# Side-chain swaps in a nanobody against a staphylococcal DUF3846 protein

The starting design was a 123-residue nanobody modelled against a DUF3846 domain-containing protein from Staphylococcus.

Target: MRTFYMYSEKTQSLTTINAHETVDTLKLFYQIIGCNIVEMVYLDHGITIVVDEEGLLKNPIDINVIKEKKTNQTMQMTGNMIFIAIDEYGQTVGLNEKQMKYIEKELEIVTIPISLLT

Starting nanobody: QVQLVESGGGLAQAGGSLRLSCAASGRTISDFIMAWFRQPPGKEREFVAAGRWSRGTTYYADSVKGRFTISRDNAKNTVYLQMNSLKPEDTAVYYCAAIELLSSPTLDVLFYWGQGTQVTVSS

Here is the predicted structure of the unmutated complex.
Amino acid sequence: MRTFYMYSEKTQSLTTINAHETVDTLKLFYQIIGCNIVEMVYLDHGITIVVDEEGLLKNPIDINVIKEKKTNQTMQMTGNMIFIAIDEYGQTVGLNEKQMKYIEKELEIVTIPISLLT
Amino acid sequence: QVQLVESGGGLAQAGGSLRLSCAASGRTISDFIMAWFRQPPGKEREFVAAGRWSRGTTYYADSVKGRFTISRDNAKNTVYLQMNSLKPEDTAVYYCAAIELLSSPTLDVLFYWGQGTQVTVSS
């Protein structure tokens, strides 16, 4: 059983996804994010964010601002975001407890209307 | 930097009204996009309203549109949230935020947060 976190743009909250080891994760990501091509954004601590690669091209209403609290570095993404880990063979694996605590405590995620930034 | 202090929270009845205030010091509110967020019990912080008065625009979450109004008083360096037709679902800690946009080469978006003020709406 693999545990992922999903940030829902609509509810502006983190939720847990549990996927059996046999689940086609790419198909799952497409369904959750609502897209047909994803981008992988690699963070420190072995954490990867999965997002719609073409999200900015779809005239989004909202944008997510992600800040790492200790460094104050920020990034911006559109749509639902899935937090995963990648093993040494490049395979999608579940988050461990340390990674889950890092996402919960050290990342600040705020969704705002994208027009505030333009 | 900028310091933000919210006030005006408290207990209200469903259908009632409250006005929240956010007093800023250190820098003028005209330097920022000013916003209100709220954190309902057991949930994450969510966007409520914002004003970008340099462009004459205001923004509201769908759940509060038509009921809440963001405004400012530049002379008092203060932002307000008028909350009308309150519902139990509006129960949350309300946070004021100042949003600073820093240029180049990528857009940095910085948030400065107040301490929050509790709003409780009973049925």

Numbering is sequential along each chain, with no antibody scheme. Binder residues Ile33, Ala50, Arg52 and Tyr59 surrounded target Leu116, in a short C-terminal helix. CDR3 covered target Leu117 and nearby strands, helped by framework side chains. All structures and binding effects here are predictions, not experimental findings.

## 1. A50G, R52G, R55K, Y59F

This variant's predicted grip was far looser than the starting design's, with no reliable pose. The glycines removed side chains touching target Leu116, and phenylalanine lacks the hydroxyl with which Tyr59 could hydrogen-bond to target Ser115. Stripping this CDR2 patch probably cost too much.

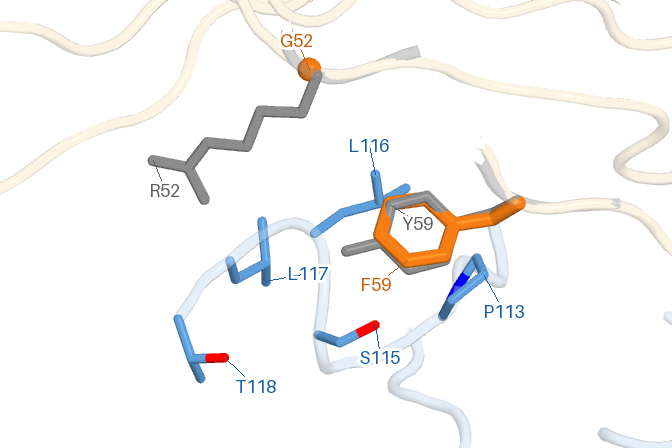
Y59F and R52G overlaid on the earlier pose near target Ser115 and Leu116, with old side chains gray, new ones orange and target residues blue. These views use one predicted model apiece and draw its polar contacts as dashes; a bond that most other predictions lack is treated as absent in the text.

## 2. R52K, S104Q

Together, these swaps improved predicted affinity and were kept. In CDR2, Lys52 hydrogen-bonded to the backbone of target Leu116, as arginine had, and also to that of Thr118. Position 104 made no lasting contact either way, while binder Asp108 and Val109 gained hydrogen bonds to target Thr74. Lysine's amine may suit the chain end's exposed oxygens.

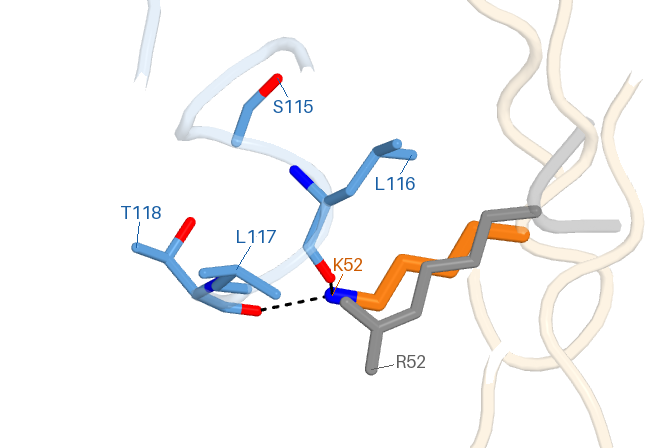
R52K beside target Leu116 and Thr118.

## 3. R55G, P105R, L107Y, D108Q

Carrying these swaps, the modelled complex appeared more stable than the best design so far, and all were retained. CDR3's Leu107 had offered a backbone hydrogen bond to target Gln76; Tyr107 nestled against target Leu56, Ile63, Ile114 and Leu117. Filling that hydrophobic patch plausibly outweighed the lost hydrogen bonds, including Asp108's to target Thr74 and Lys52's to target Leu116. Binder Gln108 rested against target Gln76, while Gly55 and Arg105 made no stable contacts.

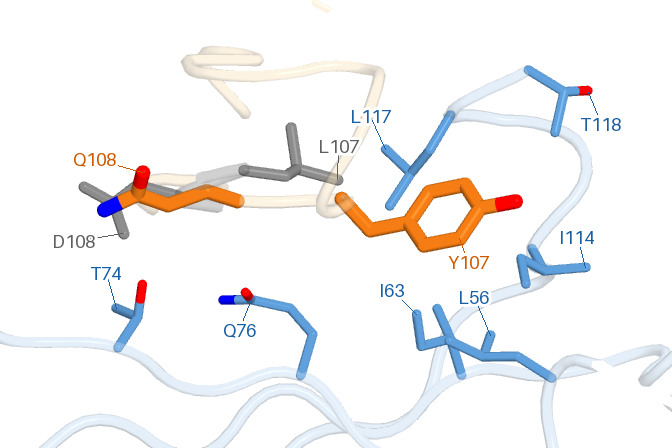
L107Y and D108Q near target Leu56, Ile63 and Gln76, with the old binder overlaid on the new pose.

## 4. Y59I, Y107N, L110N, F111I

The predicted hold was far looser. Ile59 preserved tyrosine's packing partners, but small, polar Asn107 lost target Leu56 and Ile114. Binder Ile111 kept target Val65 while losing Val110 and Ile112, and Asn110 gave up a marginal contact. Reduced hydrophobic coverage by CDR3 is a likely explanation.

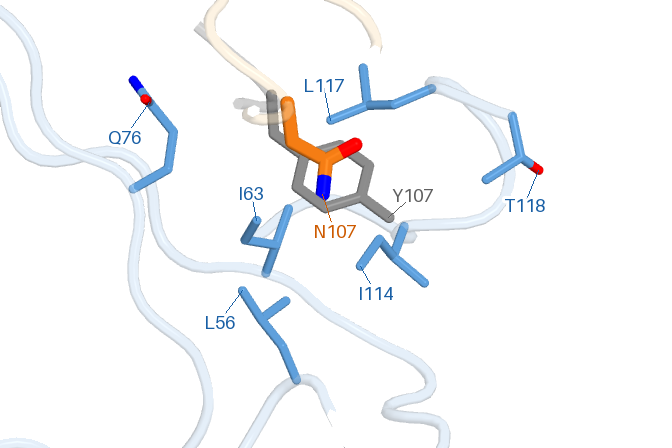
Y107N near target Leu56, Ile63 and Ile114.

## 5. W53I, Y59L, L101F, V109G

These swaps severely compromised computed affinity and left the pose uncertain. Binder Trp53 had only grazed the target, but Tyr59 had covered target Pro113, Ser115 and Leu116, and Leu101 and Val109 had both met target Leu117. Glycine would remove Val109's packing and could loosen the loop.

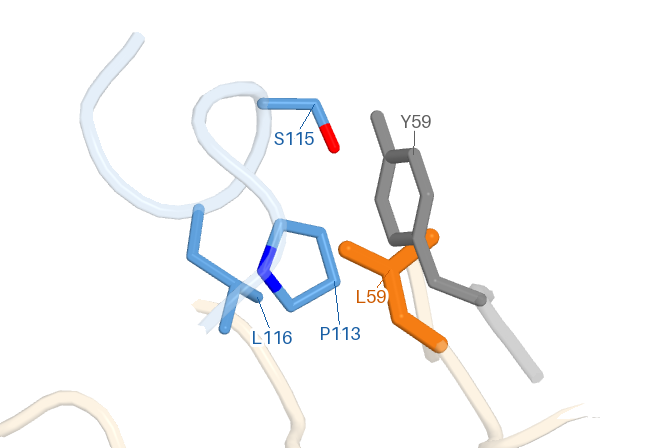
Y59L beside target Pro113, Ser115 and Leu116.

## 6. I33F, Y59D, Q104L, L110F

The modelled complex appeared far less stable, with no dependable placement. Binder positions 104 and 110 had been peripheral, whereas Ile33 and Tyr59 both touched target Leu116. A bulkier ring at 33 and a carboxylate at 59 may suit that nonpolar neighbour poorly.

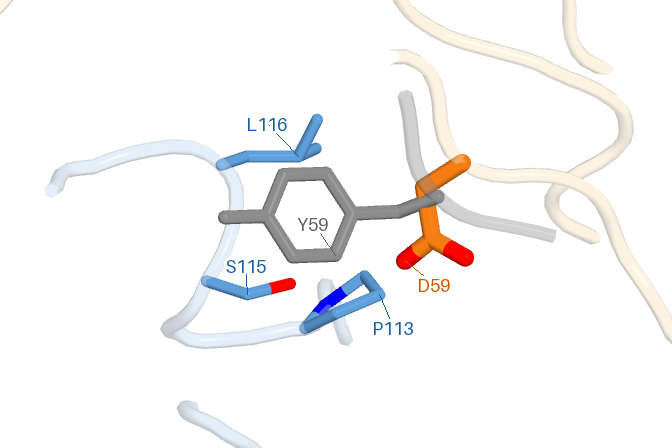
Y59D near target Pro113, Ser115 and Leu116.

## 7. Y59L, L101F, Y107W, L110M

This variant's predicted grip was much weaker. Trp107 reached target Thr118 and made a backbone hydrogen bond to Gln76, but lost Leu56. Leu59 lost target Pro113, and binder Val109 lost target Leu117. Phe101 preserved its contact, and Met110 gained target Lys67 and Asn72. The peripheral gains apparently could not replace central packing.

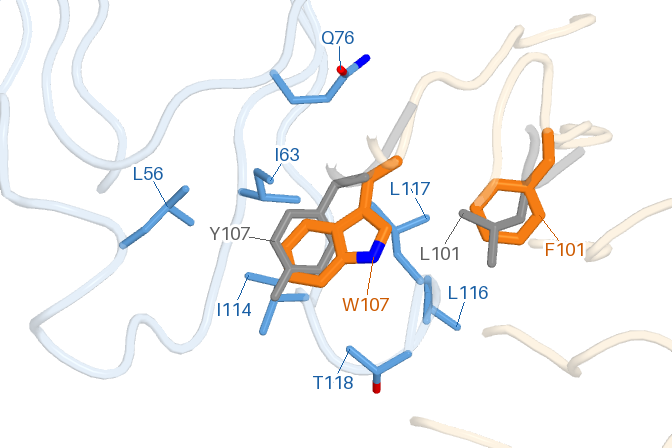
Y107W and L101F around target Leu56, Ile63 and Leu117.

## 8. T106S, V109I

With these CDR3 swaps, predicted affinity fell. Ser106 dropped a faint contact with target Gln76. Binder Ile109 still touched target Val65 and Leu117 but lacked valine's backbone hydrogen bond to Thr74, perhaps because extra bulk shifted the loop. A new salt bridge between binder Arg45 and target Glu108 did not compensate.

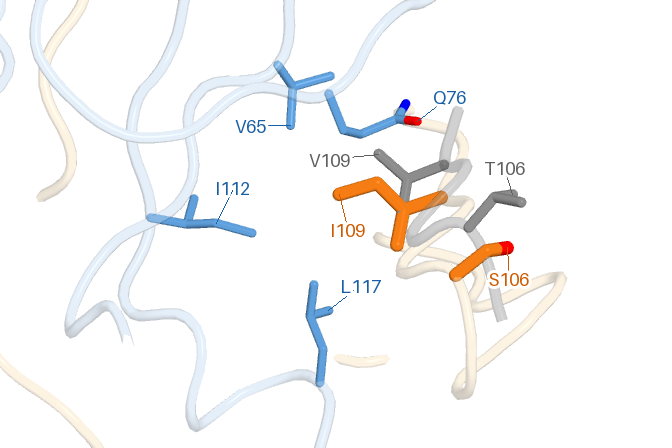
V109I and T106S near target Val65, Gln76 and Leu117.

## 9. I33T, K52R, Q108T, L110N

The computed complex looked much less stable, and its geometry was unresolved. Threonine put a smaller, polar group where CDR1's Ile33 had met target Leu116. Lys52 had been hydrogen-bonding to the backbone of target Ser115 and Thr118, but arginine had fitted there in the starting design, so it is a doubtful sole cause.

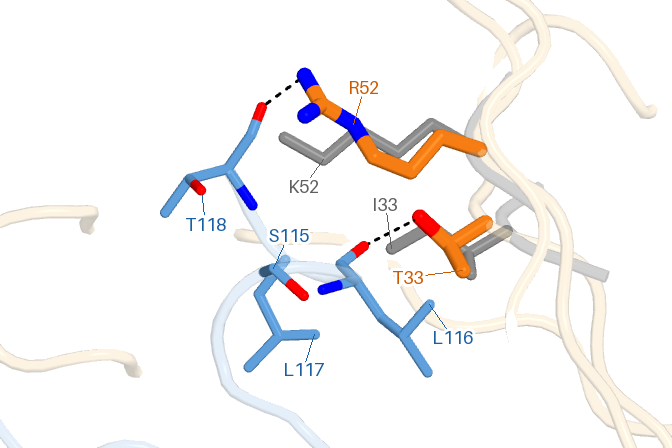
K52R and I33T near target Ser115, Leu116 and Thr118.

## 10. L101Y, Y107L

The modelled grip loosened greatly. Tyr101 kept its contact with target Leu117 and added a hydrogen bond to its backbone. Leu107, however, lost target Leu56 and Ile63, and binder Phe111 lost target Ile112. This again suggests that the reach of Tyr107's ring mattered.

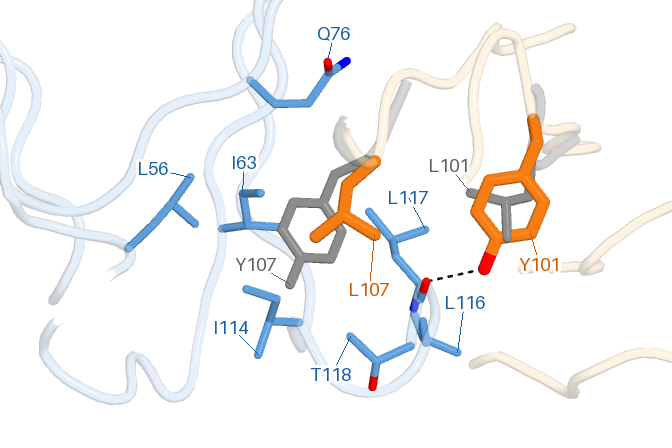
Y107L and L101Y near target Leu56, Ile63 and Leu117.

## 11. I33R, L101I, V109W, F111L

These swaps sharply reduced predicted affinity, and no convincing pose emerged. All four positions had touched hydrophobic target residues. Arg33 would bring charge against target Leu116, and tryptophan may overfill valine's space between target Val65 and Leu117.

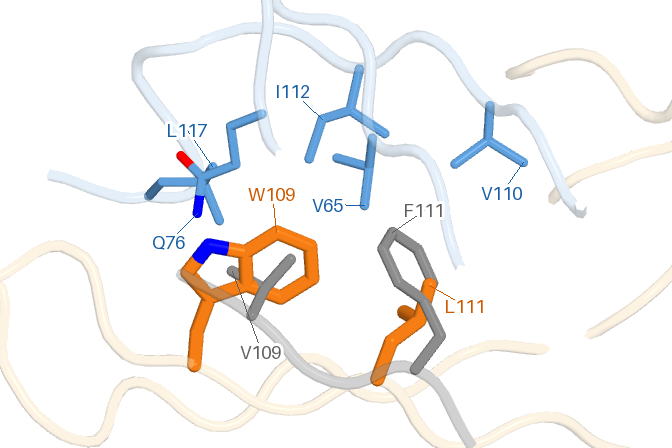
V109W and F111L near target Val65, Ile112 and Leu117.

## 12. I33K, L101Y, Y107F

The predicted complex appeared far less stable and could not be placed reliably. Phe107 retained the ring that had covered the target's hydrophobic patch, so charged Lys33 beside target Leu116, or larger Tyr101 beside Leu117, seems more suspect. None was tested alone.

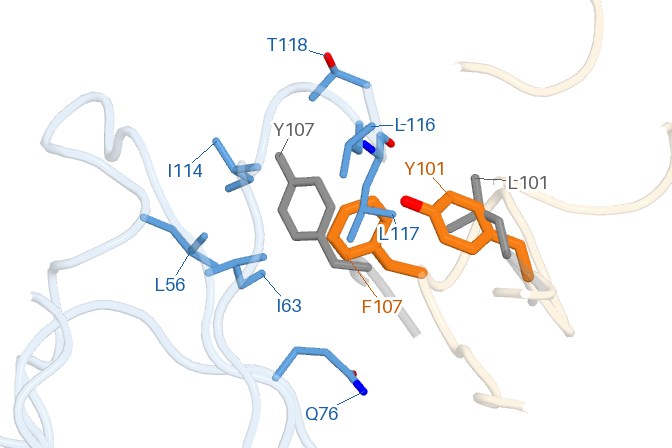
Y107F and L101Y overlaid on the earlier pose near target Ile63 and Leu117.

## 13. K52L, Y59F, L101N, F111R

The predicted grip was far looser, and the pose changed. Binder Leu52 and Phe59 left the target's terminal helix for the strands around Val65. Asn101 traded target Leu117 for hydrogen bonds to target Glu108 and Ile109, while Arg111 found no stable partner. Reversing the polarity at several anchors probably undermined the original fit.

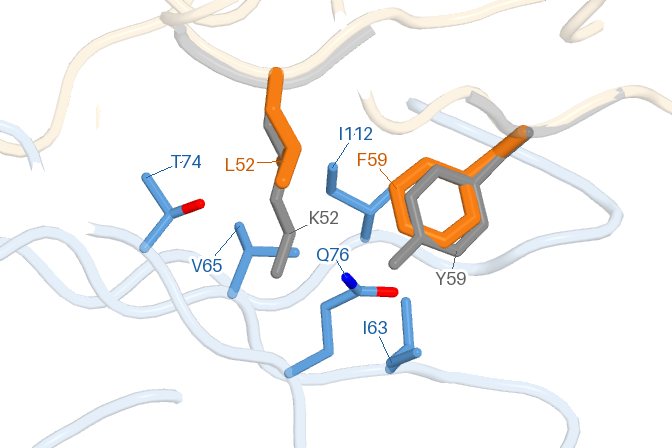
Y59F and K52L near target Ile63 and Val65, with the old binder overlaid on the new pose.

## 14. T106S, L110Q, F111L

These CDR3 swaps raised predicted affinity and were carried forward. Binder Leu110 had only brushed the target, whereas Gln110 hydrogen-bonded to the backbone of target Asn72. Leu111 gave up target Val110 and Ile112, kept Val65, and gained a backbone hydrogen bond to Lys67. Ser106 made no lasting contact, and binder Val109 gained target Gln76. The loop may have settled closer along the target's strands.

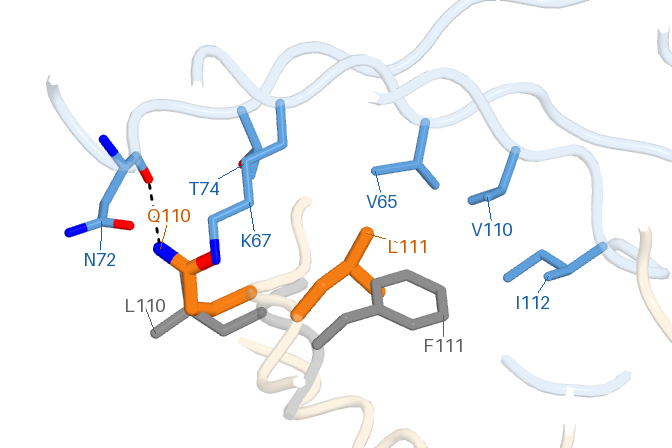
F111L and L110Q near target Val65, Lys67 and Asn72.

## 15. I33T, A50H, Q104V, Y107H

The modelled complex appeared far less stable than the best design so far, with no trustworthy pose. Binder Gln104 had been marginal, but Ile33 and Ala50 had lined the site for target Leu116. His50 may crowd it, and His107 offers a smaller, more polar ring to the patch at target Ile63.

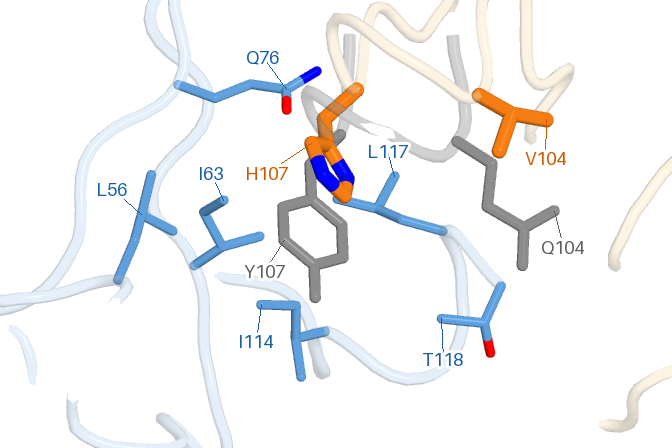
Y107H and Q104V near target Leu56, Ile63 and Leu117.

## 16. I33T, V109S

The predicted hold weakened greatly. Thr33 only skimmed target Leu116, which isoleucine had pressed against. Binder Ser109 kept its backbone hydrogen bond to target Thr74 and its contact with Leu117, and hydrogen-bonded to Gln76, but lost Val65. The extra polar interaction apparently did not repay the lost packing.

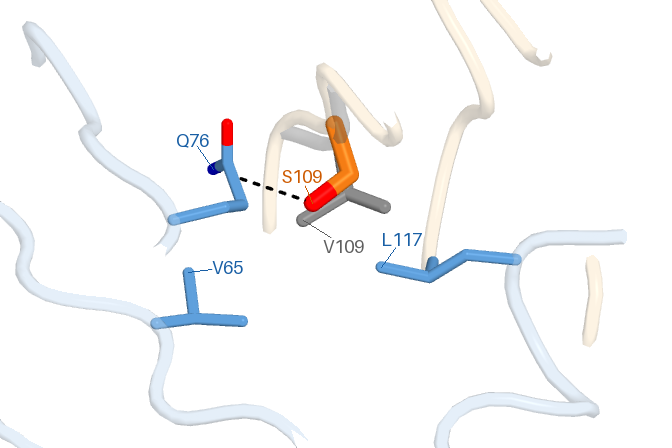
V109S near target Val65, Gln76 and Leu117.

## What this target wants

The best design overall was variant 14, carrying R52K, R55G, S104Q, P105R, T106S, L107Y, D108Q, L110Q and F111L. Its predicted binding was far better than the starting design's, with a confidently modelled interface.

Final nanobody: QVQLVESGGGLAQAGGSLRLSCAASGRTISDFIMAWFRQPPGKEREFVAAGKWSGGTTYYADSVKGRFTISRDNAKNTVYLQMNSLKPEDTAVYYCAAIELLSQRSYQVQLYWGQGTQVTVSS

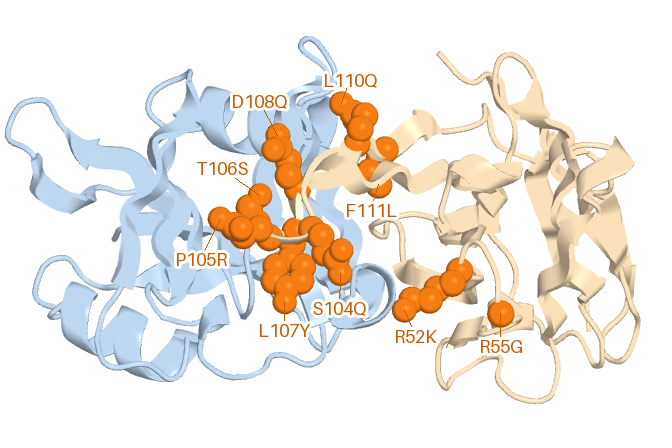
The final complex, with the target pale blue, the binder pale orange and changed side chains as orange spheres.

The predictions favor enclosing target Leu116 with binder Ile33, small Ala50 and Tyr59, while Lys52 hydrogen-bonds to the nearby target backbone. They favor binder Leu101 and compact Val109 against target Leu117, and Tyr107 reaching across to target Leu56 and Ile63. Along the strands, binder Gln110 and Leu111 combine hydrogen bonding with packing against target Val65, supported by framework Phe37, Arg45, Phe47 and Trp113.

They disfavor polar or charged residues at binder position 33, replacing Tyr59 or Tyr107, resizing Val109, and trading hydrophobic coverage for peripheral hydrogen bonds. Since swaps always came in groups, these preferences remain inferences.